# Mutating a nanobody against a DUF1922 domain-containing protein

The target was a DUF1922 domain-containing protein from a Candidatus Bathyarchaeota archaeon.

Target sequence: MKKGKGFRKRGLNVTITHIVRCIRCGELLLAKNEQETRTCPYCGNRILIEKTQKVASAQSAYEASVLLRKMKEETAARKNLTADRGS

Starting nanobody, numbered sequentially rather than by an antibody scheme: QVQLVESGGGLVQPRGSLRLSCAASGFTIRYVLMSWYRQAPGKEREMVSTIGVLPGSTNYSDSVKGRFTISRDNAKNTVYLHMNSLKPEDTAVYYCNAKTPNKSPWGQGTQVTVSS

Backbone model:
């Protein structure tokens, strides 16, 4: 019968924002849970959100942005250490 | 192997208090979205509270707002649900959930019973 197609069972309206990795260039970027695709701002590749690696999730775009920044800083620090030791 | 274990449930009188714990293993909760849900007999599981990673990043359902407090202790890798002013309608199995990469694990649940 008319069973709650439009009915929401989650007492909270929490919007999930993911941090995903572009399969073409490896860069991290944000994607909202409801998006189907996104164009990578670094290399131009069209990303299918459902098929891509989700490396973190947050309950707001702002929170996801803070996480993304921390992850990029950690990656940059790791690369510097590797370069110093590789020479 | 990612695992969540809830504890702290029990039988309590109305207006009483309980603290539930959700201990995580196999991953660190530091940057993970954590949630508490509950399911009463014959009802669907409902979200009760969520906690993100930033200070003050908490949400509560209207039915528990002002009575329950979610918190996290990253050093102990544990999330808590402090329940005050308990009512018979809070009787349910309480589950915690984590949004980890590529998975959303659940614990086995802990029973909370508020008697008249």
């Amino acid at each position: 019968m008319k069973k709650g197609k439009g009915f929401r069972k989650r007492g909270l309206n929490v919007t999930i924002t993911h941090i995903v990795r572009c399969i073409r260039c490896g860069e991290l970027l944000l994607a909202k849970n409801e998006q189907e695709t996104r164009t990578c701002p670094y290399c131009g590749n069209r990303i299918l959100i459902e098929k891509t690696q989700k490396v973190a999730s947050a309950q707001s775009a702002y929170e996801a942005s803070v996480l993304l920044r921390k992850m990029k800083e950690e990656t940059a620090a790791r690369k510097n250490l590797t370069a110093d030791r590789g020479s | 192997q990612v695992q969540l274990v809830e504890s702290g449930g029990g039988l309590v009188q109305p207006r009483g208090s309980l603290r539930l714990s959700c201990a995580a293993s196999g991953f660190t909760i530091r940057y993970v979205l954590m949630s508490w849900y509950r399911q009463a007999p014959g009802k669907e599981r409902e979200m009760v509270s969520t906690i993100g990673v930033l200070p003050g990043s908490t949400n509560y359902s209207d039915s528990v707002k002002g009575r329950f407090t979610i918190s996290r202790d990253n050093a102990k890798n544990t999330v808590y649900l402090h329940m005050n002013s308990l009512k018979p309608e809070d009787t349910a199995v309480y589950y915690c959930n984590a949004k980890t990469p590529n998975k959303s694990p659940w614990g086995q649940g802990t029973q909370v019973t508020v008697s008249s």

Every structure and every effect on binding described here was predicted by computation, not measured.

## 1. Leu54→Met and Ser57→Pro

Both mutations lay in the binder's CDR2. Leu54 had rested against target Tyr62 and Glu63, while Ser57 had hydrogen-bonded to target Gln59 and Glu63. The pair made for a worse predicted binder, and the starting design remained the incumbent.

The variant could not be placed reliably on the target. Proline lacks both a hydroxyl and a backbone NH, so lost hydrogen bonding is a plausible cause, though methionine may have contributed.

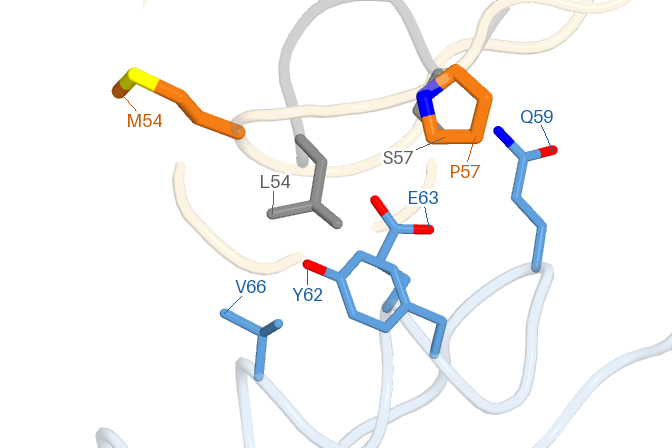
Leu54→Met and Ser57→Pro overlaid on the earlier pose, with old side chains gray, new ones orange, and target Gln59, Tyr62, Glu63 and Val66 blue. Each close-up shows one of several predicted models, with close polar atoms joined by dashes; the text goes by what most predictions agree on, which may be fewer bonds.

## 2. Lys99→His

In CDR3, histidine replaced Lys99, which had leaned on target Ser57. The predicted consequence was greatly strengthened binding, and this design became the incumbent.

His99 lay against target Ile16. Binder Tyr31 and Leu33 gained backbone hydrogen bonds to target Ser57, and framework Glu46 bonded to the backbone of target Gly11, although binder Val53 and Pro101 lost packing. A compact, largely neutral ring probably suited the hydrophobic isoleucine better than a long, charged chain, letting CDR1 settle against the target's strand.

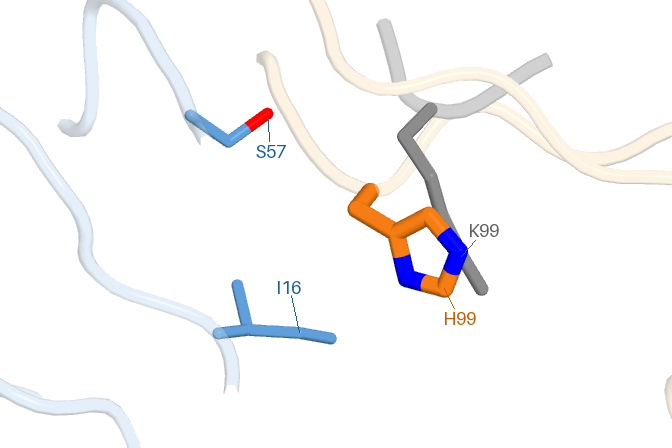
Lys99→His beside target Ile16 and Ser57.

## 3. Leu54→Gly and Asn102→Asp

Binder Leu54 had covered target Tyr62, Glu63 and Val66, while Asn102 in CDR3 had only grazed target Gln53 and Lys54. Modelling suggested that glycine and aspartate in their places left affinity far lower than before, so neither was kept.

Asp102 formed a salt bridge with target Lys54, but Gly54 made no lasting contact, and binder Ser57 lost its side-chain hydrogen bonds. The new charge pair apparently could not make up for loosening CDR2 from the target's helix.

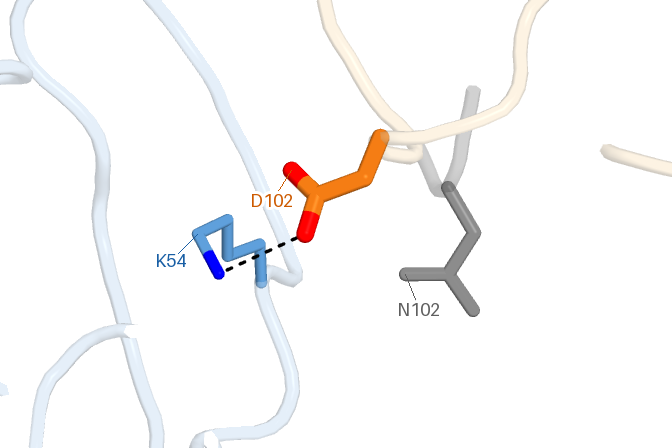
Asn102→Asp near target Lys54, with the old binder overlaid on the new pose.

## 4. Leu33→Arg and Leu54→Ser

Leu33 in CDR1 had nestled among target Ile16, Ser57, Ala58 and Gln59, and binder Leu54 had lain along the helix at target Glu63 and Val66. Making both polar yielded a binder expected to grip far less firmly than the incumbent, which stayed.

No trustworthy pose emerged. Burying arginine's charge and removing leucine's hydrophobic surface could each have been costly, but their effects could not be separated.

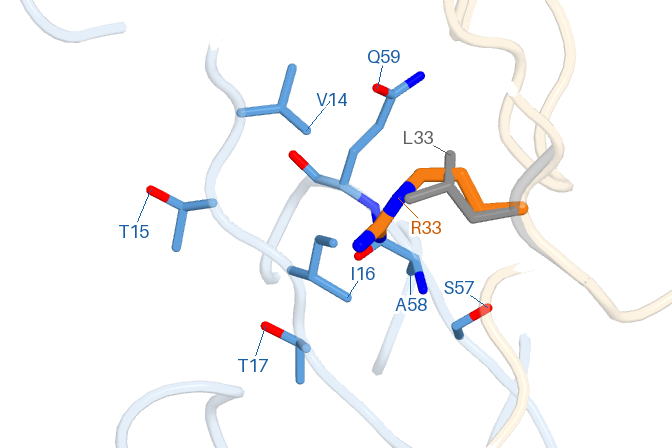
Leu33→Arg overlaid on the earlier pose, near target Ile16, Ser57, Ala58 and Gln59.

## 5. Leu33→Phe and Asn59→Asp

This design enlarged binder Leu33, beside target Ile16, and put a charge on CDR2's Asn59, which had touched target Leu12 and hydrogen-bonded to target Gln59. For this variant, computed affinity declined steeply, and the incumbent stood.

The binding geometry was too uncertain to assign contacts. The rigid ring may have fitted awkwardly, or aspartate may have been unwelcome beside the target's leucine.

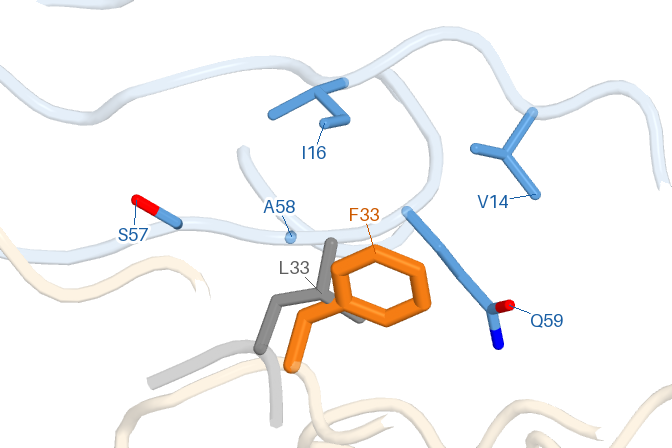
Leu33→Phe with target Val14, Ile16, Ser57, Ala58 and Gln59.

## 6. Thr50→Asn and Thr100→Gln

Two binder threonines gave way to amides. Thr50 in CDR2 had contacted target Leu12 and Val14 and hydrogen-bonded to target Gln59; Thr100 in CDR3 had met target Ser57. The predicted outcome for binding was a large decline, and both mutations were dropped.

Asn50 kept the hydrogen bond but lost the hydrophobic contacts, Gln100 only brushed target Ser57, and binder Tyr31 left target Leu67. Lost packing probably outweighed a new backbone hydrogen bond between binder His99 and target Ser57.

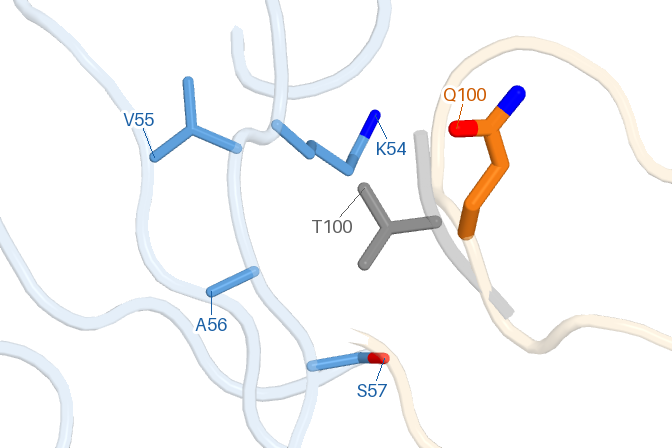
Thr100→Gln alongside target Lys54, Val55, Ala56 and Ser57.

## 7. Asn59→Leu

Binder Asn59, the neighbor of target Leu12 and hydrogen-bond partner of target Gln59, was mutated alone. Leucine made for a much worse binder in the prediction and was not retained.

Leu59 touched both target residues, but its side chain could not hydrogen-bond, and binder Thr50 lost contact with target Val14. This suggests that a small, neutral amide fitted the partly polar site better and helped keep its neighbors seated.

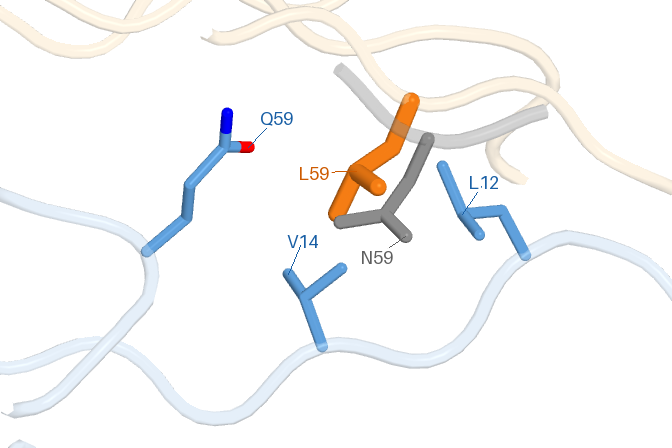
Asn59→Leu with target Leu12, Val14 and Gln59.

## 8. Arg30→Ser and His99→Asn

Arg30 in CDR1 had only skimmed target Glu74, whereas binder His99 had pressed against target Ile16. The modelled consequence of replacing both was severely weakened binding, leaving the incumbent in place.

Ser30 had no stable partner, Asn99 still reached target Ile16, and binder Val53 and Pro101 even gained packing. These contacts did not explain the decline.

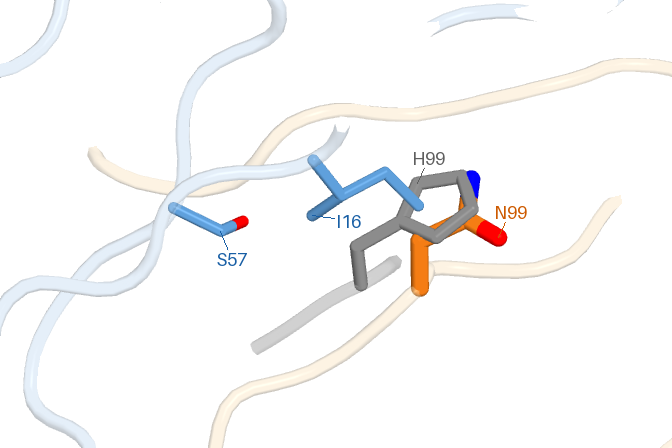
His99→Asn beside target Ile16 and Ser57.

## 9. Ser57→Leu

Binder Ser57 had used its hydroxyl to bond with target Gln59 and Glu63. Modelling suggested that leucine here left affinity much lower than before, so the serine stayed.

Leu57 preserved the backbone hydrogen bond to target Gln59 but offered target Glu63 only a hydrocarbon surface. As the sole mutation, it pointed to the hydroxyl's importance: covering a carboxylate without supplying a polar partner is generally unfavorable.

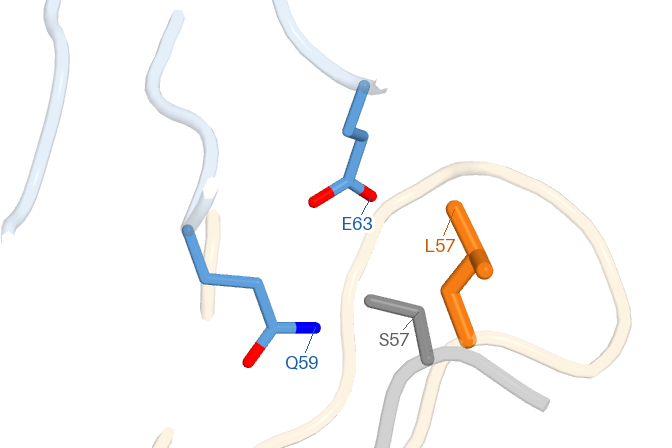
Ser57→Leu facing target Gln59 and Glu63.

## 10. Val32→Ile and Pro101→Leu

Val32 in CDR1 had scarcely reached target Ser57, and Pro101 in CDR3 had made only glancing contact with target Lys54. Enlarging both yielded a binder predicted to grip more firmly than the incumbent, which it replaced.

Ile32 met target Ala56, Leu101 settled against target His18, Val20 and Ile49, and binder His99 gained a backbone hydrogen bond to target Ser57. Covering unused hydrophobic surface probably helped, although neither mutation was tested alone.

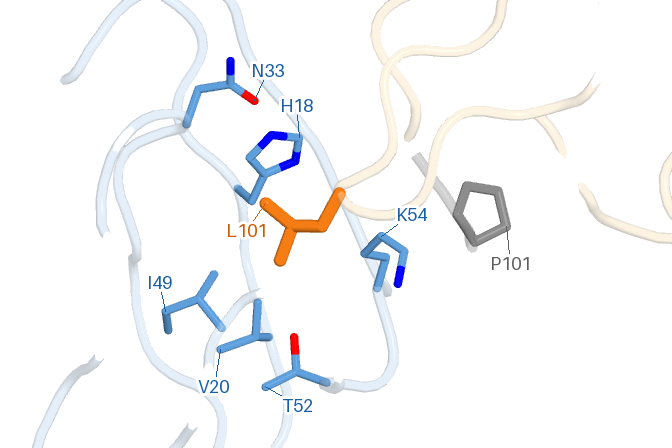
Pro101→Leu near target His18, Val20, Ile49 and Lys54, with the old binder overlaid on the new pose.

## 11. Leu33→Ala

Alanine shortened binder Leu33, which had filled the space among target Ile16, Ser57, Ala58 and Gln59. For this variant, predicted affinity declined, and leucine was retained.

Ala33 kept the backbone hydrogen bonds to target Ser57 but packed only against target Ala58. Binder Tyr31 and Asn102 also lost interactions. Backbone pairing seemed insufficient without a side chain large enough to fill the site.

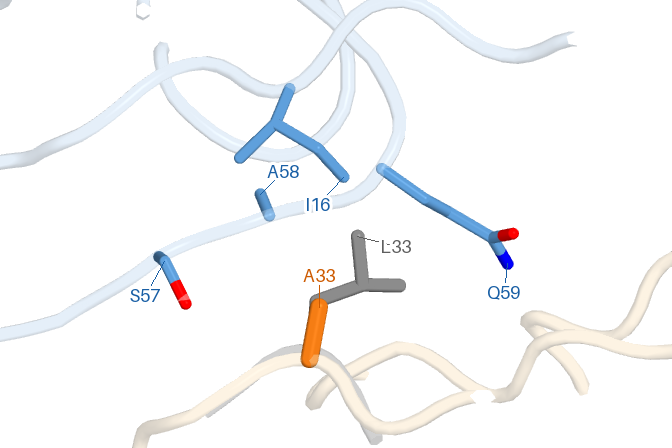
Leu33→Ala among target Ile16, Ser57, Ala58 and Gln59.

## 12. Ile32→Thr and Leu54→Tyr

Mutations were made at binder Ile32, which had touched target Ala56, and binder Leu54, which had contacted target Glu63 and Val66. The computed outcome for binding was a sharp decline, and the incumbent stood.

Thr32 lost the alanine contact. Tyr54 lay against target Val66 and Lys70 without leucine's backbone hydrogen bond to target Glu63, and binder Ser57 lost its side-chain bond to target Gln59. The bulky ring may have displaced CDR2, with lost CDR1 packing adding to the cost.

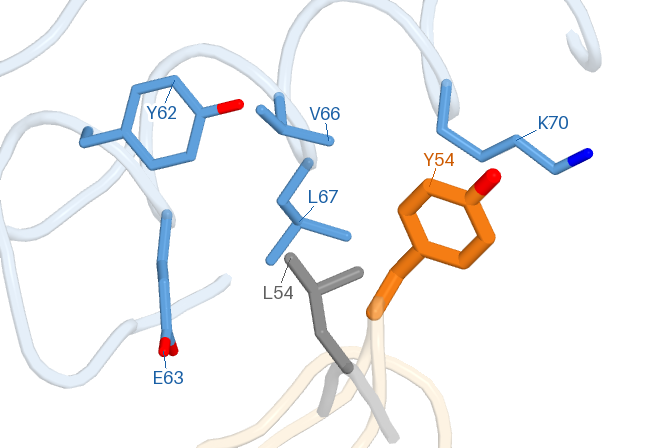
Leu54→Tyr near target Glu63, Val66, Leu67 and Lys70.

## 13. Tyr31→Met and Thr50→Val

Tyr31 in CDR1 had lain against target Ala56, Leu67 and Met71 and hydrogen-bonded to target Glu74. Binder Thr50 had touched target Leu12 and Val14 and bonded to target Gln59. Together, the mutations made for a better predicted binder, which became the incumbent.

Met31 preserved the hydrophobic contacts and the backbone pairing with target Ser57, Val50 stayed on target Leu12, and binder Leu54 gained contact with target Lys70. The hydroxyl bonds disappeared, as did hydrogen bonds from binder Leu33, Asn59 and Asn102. Flexible methionine and nonpolar valine may have fitted these hydrophobic surfaces well enough to compensate, but the credit belongs to the pair.

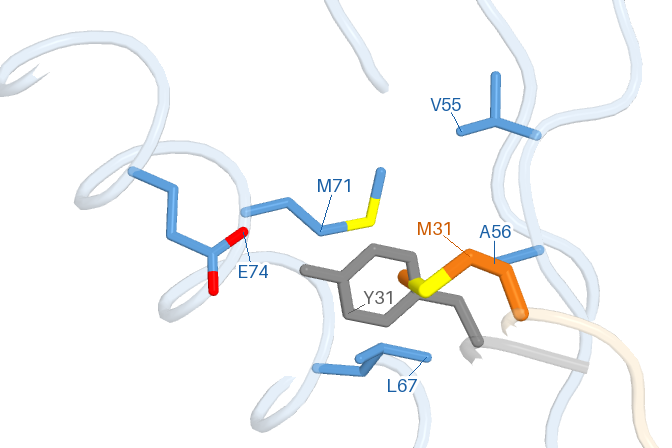
Tyr31→Met with target Ala56, Leu67, Met71 and Glu74.

## 14. Ile32→Asn and Leu101→Asp

In the incumbent, binder Ile32 only brushed target Ala56 and Ser57, while Leu101 covered target His18, Val20, Ile49 and Lys54. The expected consequence of making both polar was weakened binding, so neither mutation was carried forward.

Asn32 remained marginal, and Asp101 found no consistent partner, even in the target's lysine. Vacating the hydrophobic patch was the likeliest cost, though it was not isolated.

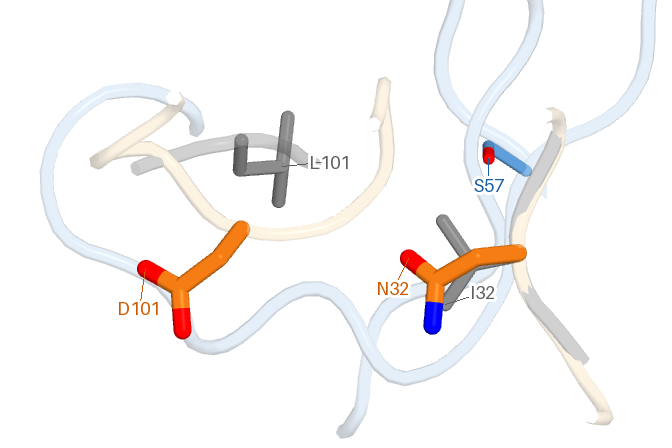
Ile32→Asn and Leu101→Asp with target Ser57, the old binder overlaid on the new pose.

## 15. Leu33→Ile and Asn59→His

Binder Leu33 had sat between target Ile16 and the stretch from Ser57 to Gln59, and binder Asn59 had rested on target Leu12. Modelling suggested that these mutations left affinity far below that of the incumbent, which stayed.

No dependable pose was found. Isoleucine branches closer to the backbone than leucine, and histidine is bulkier than asparagine, so either could have spoiled a close fit.

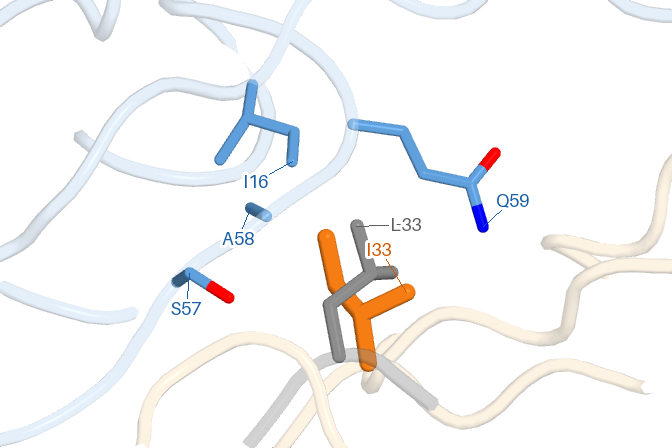
Leu33→Ile among target Ile16, Ser57, Ala58 and Gln59.

## 16. Leu33→Phe and Thr100→Ser

Phenylalanine again replaced binder Leu33 beside target Ile16, while serine replaced binder Thr100, which by now leaned on target Lys54. For this variant, modelled affinity fell sharply, and the incumbent was kept.

Phe33 retained leucine's partners and added backbone pairing with target Ser57, but Ser100 made only faint contacts. Binder Ser57 lost its side-chain hydrogen bonds, and His99 lost its backbone bond. The larger ring may have been accommodated at the neighboring loops' expense, though the serine could also have loosened CDR3.

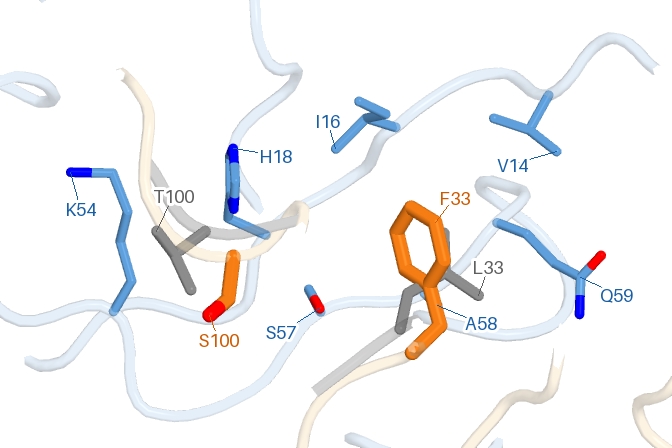
Leu33→Phe and Thr100→Ser near target Ile16, His18, Lys54, Ser57 and Gln59.

## 17. Gly52→Gln and Asn102→His

Two lightly engaged binder residues were enlarged: Gly52 in CDR2, just reaching target Gln59, and Asn102, grazing target Glu50 and Lys54. The predicted outcome for binding was a large decline, and neither mutation was adopted.

Gln52 bonded to the backbone of target Ser57 and touched Ala58, while His102 engaged target Glu50 and Lys51. However, binder Ser57 lost its side-chain bonds to target Gln59 and Glu63. The added contacts apparently displaced more valuable ones.

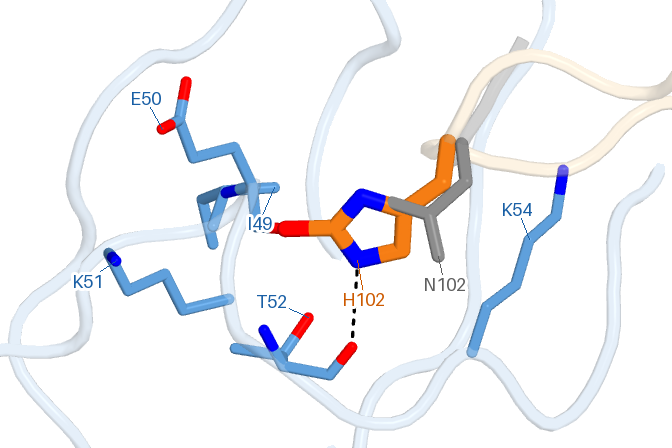
Asn102→His near target Glu50, Lys51 and Lys54.

## What the predictions favor

Design 13 was the best overall, carrying Tyr31→Met, Val32→Ile, Thr50→Val, Lys99→His and Pro101→Leu. Its interface was modelled with confidence, and its predicted binding was far better than that of the starting nanobody.

Final sequence: QVQLVESGGGLVQPRGSLRLSCAASGFTIRMILMSWYRQAPGKEREMVSVIGVLPGSTNYSDSVKGRFTISRDNAKNTVYLHMNSLKPEDTAVYYCNAHTLNKSPWGQGTQVTVSS

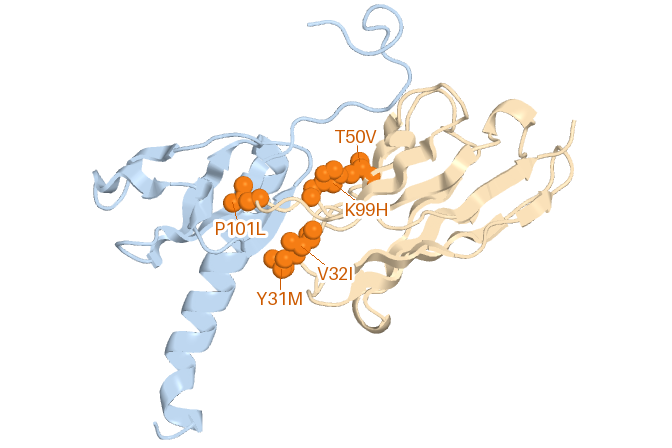
The final complex, with the target pale blue, the binder pale orange and the mutated side chains shown as orange spheres.

The predictions favored well-fitted nonpolar side chains across the binder's loops: Met31 against target Ala56, Leu67 and Met71; Leu33 beside target Ile16; Leu54 along the target's helix; and Leu101 over target His18, Val20 and Ile49. Binder Val50 and framework Met47 covered target Leu12. Met31, Ile32, Val50 and Leu101 all arrived in paired mutations, so their individual contributions remained uncertain.

The favored polar residues were compact. On the binder, these were histidine at 99 against target Ile16, asparagine at 59 beside target Leu12, and serine at 57 bonding to target Gln59 and Glu63. Backbone hydrogen bonds tied CDR1 and CDR3 to target Ser57.

The predictions argued against reshaping binder Leu33 or Leu54, putting charge on the hydrophobic patches, and adding bulk that disturbs binder Ser57. Every design seen to lose a hydrogen bond from that serine fared far worse, whatever contacts it gained elsewhere.